# Reading a nanobody interface on ribosomal protein bL27

A phenylalanine on a strand, with hydrophobic neighbours and charged loops nearby, marks the site in question on large ribosomal subunit protein bL27 from Caldanaerobacter subterraneus subsp. tengcongensis. The binder is a 118-residue nanobody. All the structures and outcomes here come from computation, and none has been checked at the bench.

Target: AHKKGVGSSRNGRDSESKRLGVKRSDGQFVLAGNILVRQRGTKIHPGANVGIGKDDTLFALIDGYVVFERKGRDKKQVSVYPERKVAQS

Starting nanobody: QVQLVESGGGLVQPGGSLRLSCAASGFTISSSLMTWVRQAPGKGPEWIAVINARGETFRTDSTKGRFTISRDNAKNTLYLQMTSLKPEDTALYYCAKIDDSTGKIEYRGPGTQVTVSS

Numbering runs sequentially along each chain, with no antibody scheme applied. At the start, the nanobody's L33, W47, V50 and T60 cover a patch that includes target F59, L61 and I62. Its CDR2 meets the target stretch from G51 to D56, and its CDR3 reaches target R38 and K54. Each step edits the parent, meaning the best nanobody so far, and is judged against it.

## The CDR loops around F59

Quick check on E56R, S101D and E106Q: is the prediction a gain, a loss or a wash?

Result: A large loss. In the parent, E56 in CDR2 grazes target I52, S101 in CDR3 makes a backbone hydrogen bond to target R38, and E106 has no steady partner. With all three charges changed, the nanobody cannot be placed reliably, so contacts cannot identify the cause.

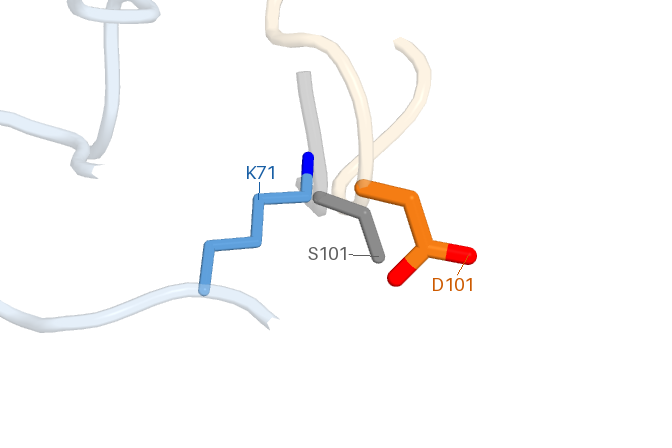
S101D near target K71, parent overlaid on the new pose, with the old side chain gray, the new one orange and the target blue. Each close-up shows one of several predicted models, with close polar atoms joined by dashes; the description keeps to bonds found in a majority of the models.

What do S31D, L33N and G55S do to predicted affinity?

Result: They reduce it sharply, and the pose becomes uncertain. Of these nanobody residues, only L33 in CDR1 has a steady contact, against target F59. A polar amide is plausibly a poor substitute for leucine beside that ring, though the other edits may contribute.

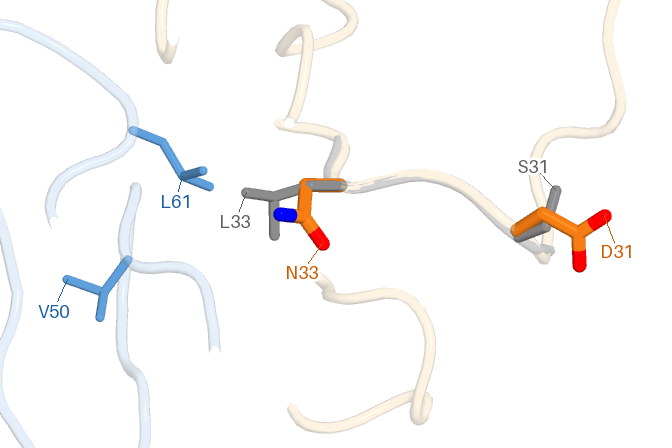
L33N and S31D with target V50 and L61, parent overlaid.

Do F58L and D100Y improve or worsen modelled binding?

Result: They worsen it greatly. The parent's F58 in CDR2 lies across target P46, G51 and I52, while its D100 rests against target K54. The edits remove a flat ring from one spot and a negative charge from the other. Either could explain why no dependable pose remains.

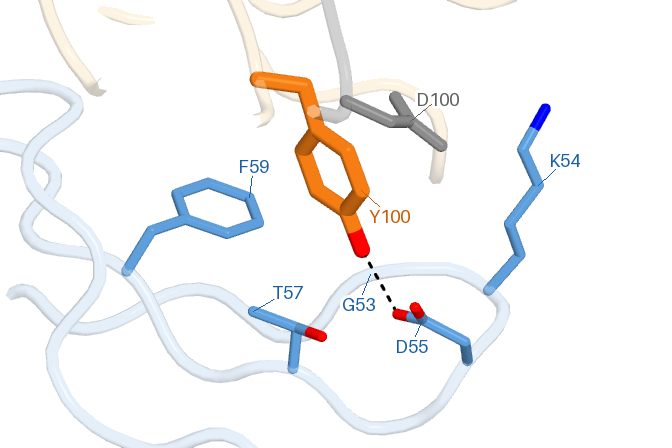
D100Y with target G53, K54, D55, T57 and F59.

How do L33W and N52T affect the computed favourability of binding?

Result: It goes far down, with no convincing placement. Tryptophan adds bulk where leucine meets target F59. Threonine has a shorter reach than N52, the CDR2 residue that hydrogen bonds to the backbone of target I52. Crowding and a lost bond are both possible.

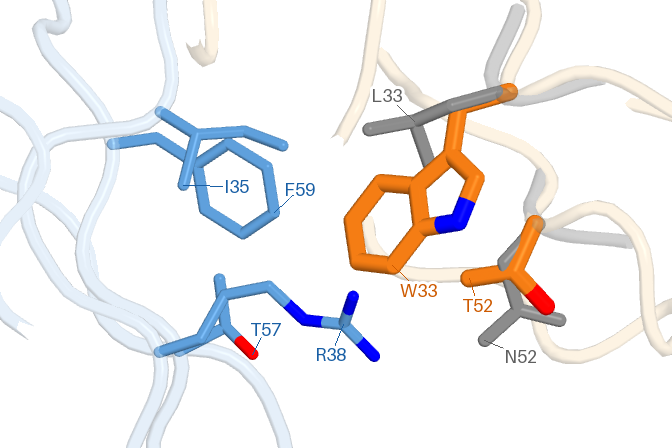
L33W and N52T with target I35, R38, T57 and F59, parent overlaid.

## CDR2 and the target's strands

Are N52S, E56V and F58M a predicted gain, loss or wash?

Result: A heavy loss. All three parent residues meet target I52: N52 by its hydrogen bond, E56 glancingly and F58 by packing. Changing them together may undo the fit along this strand, but the new pose is too doubtful to show how.

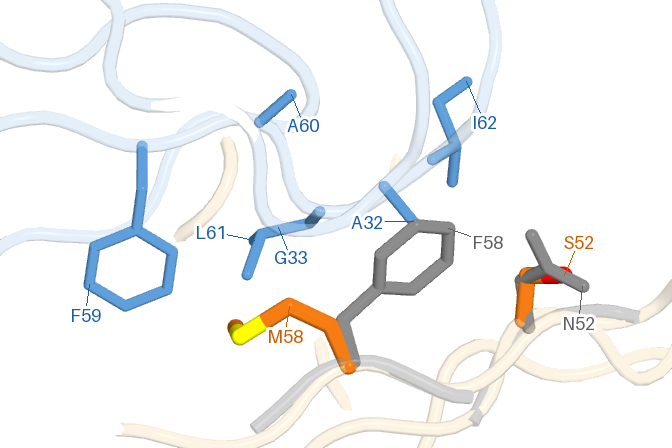
F58M and N52S with target A32, G33 and F59 to I62, parent overlaid.

What happens to expected affinity with N52W and R59M?

Result: It falls steeply, and the model finds no trustworthy pose. The nanobody's R59 only brushes target L61, so suspicion leans toward N52W, which puts a large ring where a small amide bonds to the target backbone. The pair does not isolate that effect.

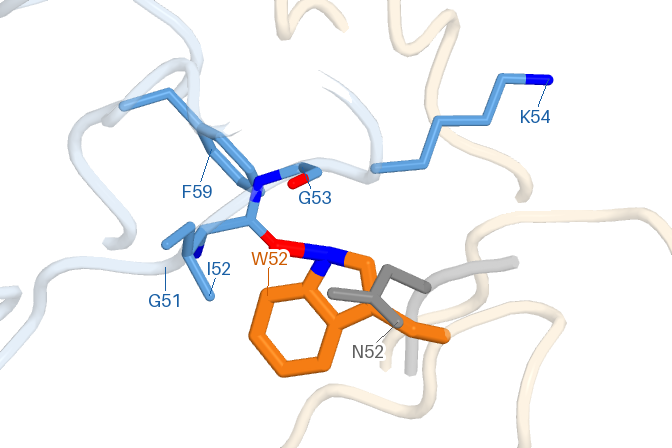
N52W with target G51 to K54 and F59.

Is modelled binding better or worse with V50M and S101Y?

Result: Much worse. The parent's V50 in CDR2 sits against target L61, and its S101 makes the backbone bond to target R38. Both replacements are larger and may not fit, although there is no reliable complex in which to check.

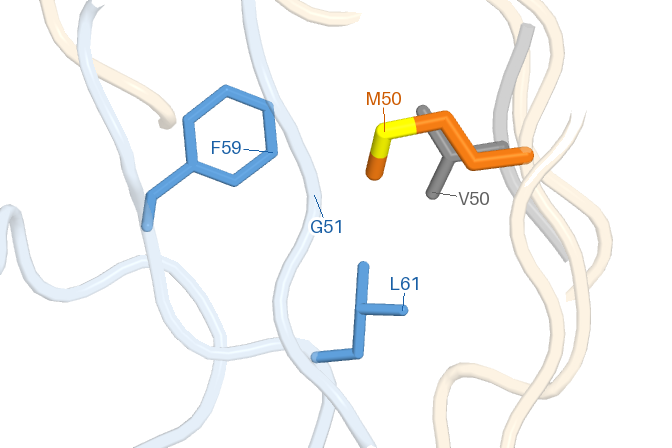
V50M with target G51, F59 and L61.

Does binding become more or less favourable in the model with V50F, R54S and S101A?

Result: Far less favourable, with an unsettled pose. Serine cannot keep the salt bridge between nanobody R54 and target D56. Meanwhile, phenylalanine enlarges the side chain facing target L61, and alanine removes a hydroxyl near target R38. Their separate costs are unknown.

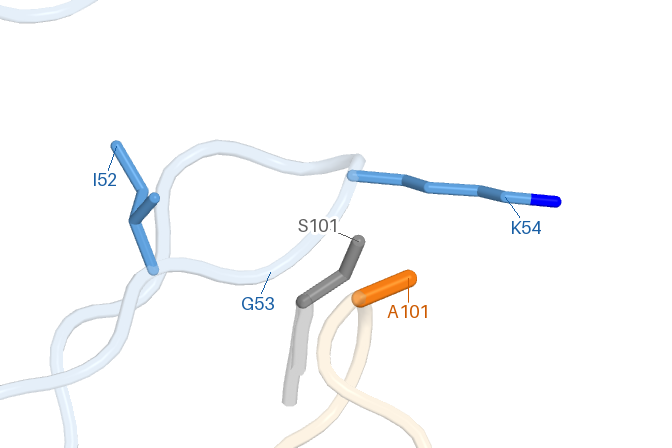
S101A with target I52, G53 and K54, parent overlaid.

## CDR3 and the loop around G33

Gain, loss or wash: what is predicted for N52F, S101N and G103L?

Result: A large loss. Phenylalanine has no side-chain group to bond with the backbone of target I52. The two CDR3 edits alter the residue bonded to target R38 and a glycine that skims target G33. With no credible pose, neither can be judged separately.

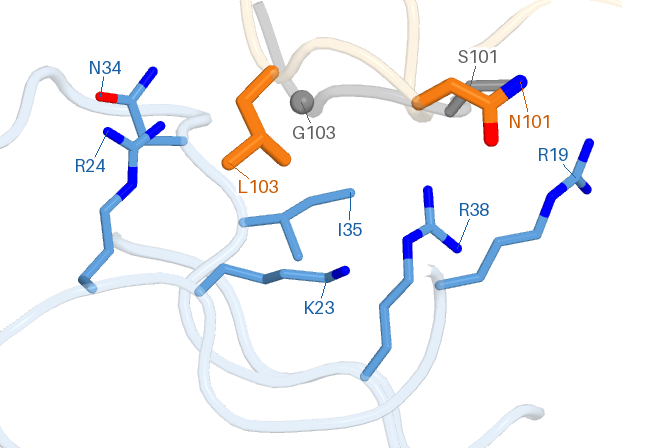
G103L and S101N with target R19, N34, I35 and R38, parent overlaid.

What do N52W and T102Y do to computed affinity?

Result: They reduce it greatly, again leaving the placement unclear. The parent's T102 makes only slight contact with target G33. Tryptophan at nanobody position 52 has now fared badly with two different companions, which suggests that the asparagine matters.

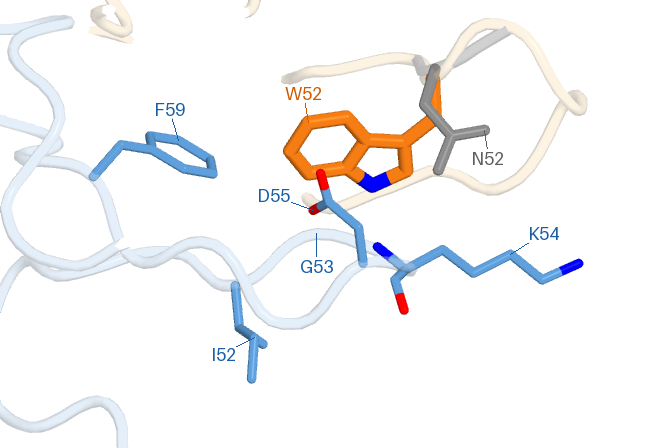
N52W with target I52 to D55 and F59, parent overlaid.

Do L33M and G103I improve or worsen predicted binding?

Result: They improve it greatly. Methionine keeps leucine's contact with target F59. Where glycine hardly reaches target G33, isoleucine packs against target G33, I35 and F59, and the nanobody's A53 and R54 also settle against target K54. Covering more hydrophobic surface with I103 is the likely explanation, though the edits arrive together. Both carry forward into the new parent.

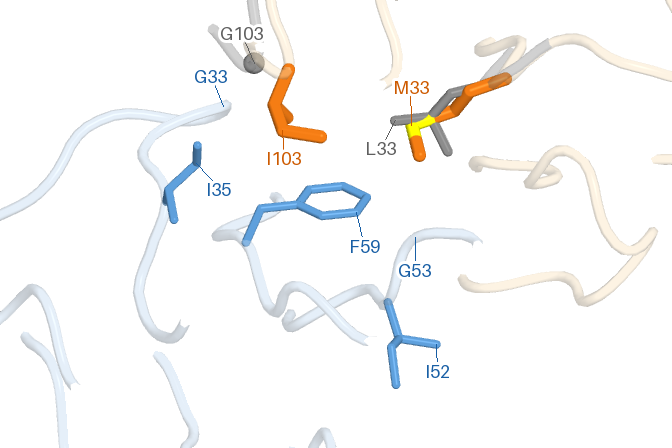
G103I and L33M with target G33, I35, I52 and F59.

How is the modelled favourability of binding affected by M33L and T102M?

Result: It drops a long way, and the parent stays. Its M33 rests on target F59, while its T102 lightly touches target G33 and I35. The variant has no secure pose. Since leucine packs on F59 in the starting design, the longer side chain at 102 is a reasonable but unproven suspect.

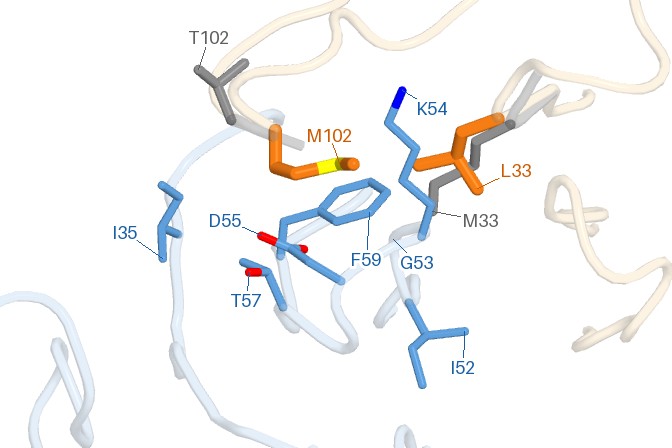
T102M and M33L with target I35, I52, K54 and F59, parent overlaid.

## The charged rim

Quick check on A53S and S101D: predicted gain, loss or wash?

Result: A slight gain. The nanobody's S53 leans on target K54 just as alanine does. Its D101 keeps the backbone bond to target R38 and adds salt bridges to target K18 and R38, so an acid appears to suit this basic corner. S101D also features in the first step's loss, where its companions or the different parent may be responsible. Both edits are kept.

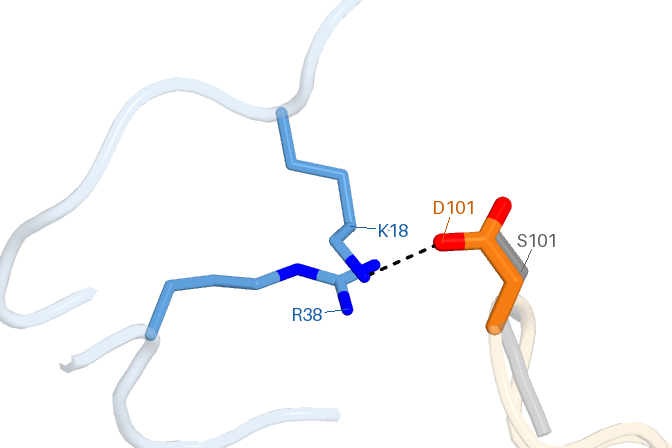
S101D with target K18 and R38.

What do M33L, D100E and D101E do to expected affinity?

Result: They raise it, and this variant becomes the parent. Leucine again packs on target F59. The nanobody's E100 stays against target K54 and adds a hydrogen bond to its backbone. E101 keeps the backbone bond to target R38 but moves its salt bridging to target R19. The gain comes despite both glutamates lying near the like charge of target D55, and despite nanobody S53 and R54 losing their packing on K54.

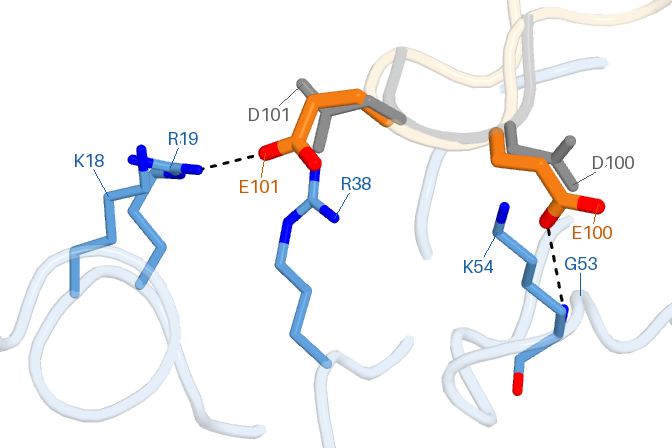
D101E and D100E with target K18, R19, R38 and K54.

Is predicted binding improved or worsened by E100D and E101D?

Result: Neither; it looks about neutral, so the parent stays. The shorter acids keep the backbone bonds and avoid the close approach to target D55. D101 pairs with target R19 and R38, and nanobody R54 gains contacts with target G53 and K54, yet these apparent benefits bring no clear advantage. This variant differs from the previous parent only by M33L, which hints that leucine, more than acid length, drives the preceding gain.

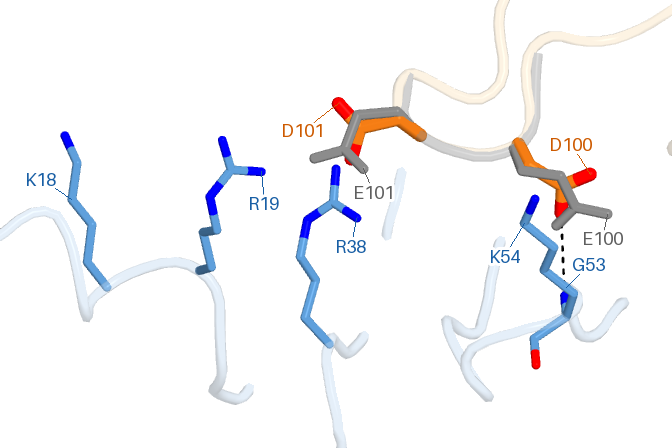
E101D and E100D with target K18, R19, R38 and K54.

How does the computed favourability of binding respond to N52V and E100D?

Result: It goes down sharply. Valine loses the hydrogen bond to target I52 and scarcely touches it, while D100 packs on target K54 without bonding to its backbone. The nanobody's L33 and V50 lose their packing on target F59 and L61, and its R54 loses the bridge to target D56. New framework contacts with target N49, L61 and I62 do not compensate. Since E100D is tolerated in the previous step, N52V is the likelier cause.

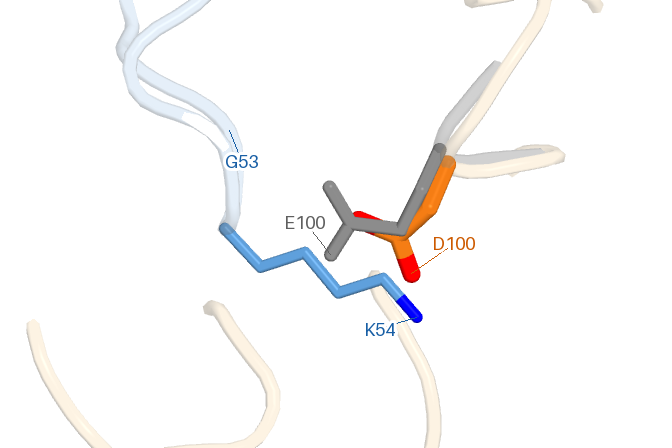
E100D with target G53 and K54.

## The interface as a whole

The best design differs from the start by A53S, D100E, S101E and G103I. It has a confidently modelled interface and is predicted to bind far better.

Best design: QVQLVESGGGLVQPGGSLRLSCAASGFTISSSLMTWVRQAPGKGPEWIAVINSRGETFRTDSTKGRFTISRDNAKNTLYLQMTSLKPEDTALYYCAKIDEETIKIEYRGPGTQVTVSS

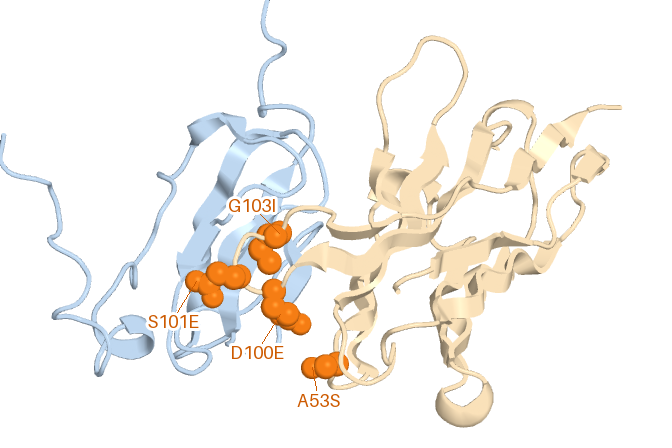
The whole final complex, with the target pale blue, the nanobody pale orange and side chains that differ from the start as orange spheres.

The predictions favour hydrophobic cover for target F59 and L61, supplied by nanobody L33, W47 and V50, with I103 extending it to target G33 and I35. Along the neighbouring strand, they favour an aromatic residue at nanobody position 58, an asparagine at 52 to bond with the target backbone, and an arginine at 54 to pair with target D56. At the rim, they favour acids at nanobody positions 100 and 101, facing target K54, R19 and R38, with aspartates and glutamates doing about equally well.

The clearest thing to avoid is replacing the nanobody's N52, since every variant that does so is predicted to bind far worse. Asparagine or tryptophan at 33, larger side chains at 50 or 102, and loss of the ring at 58 also look risky, although each is seen only alongside other edits.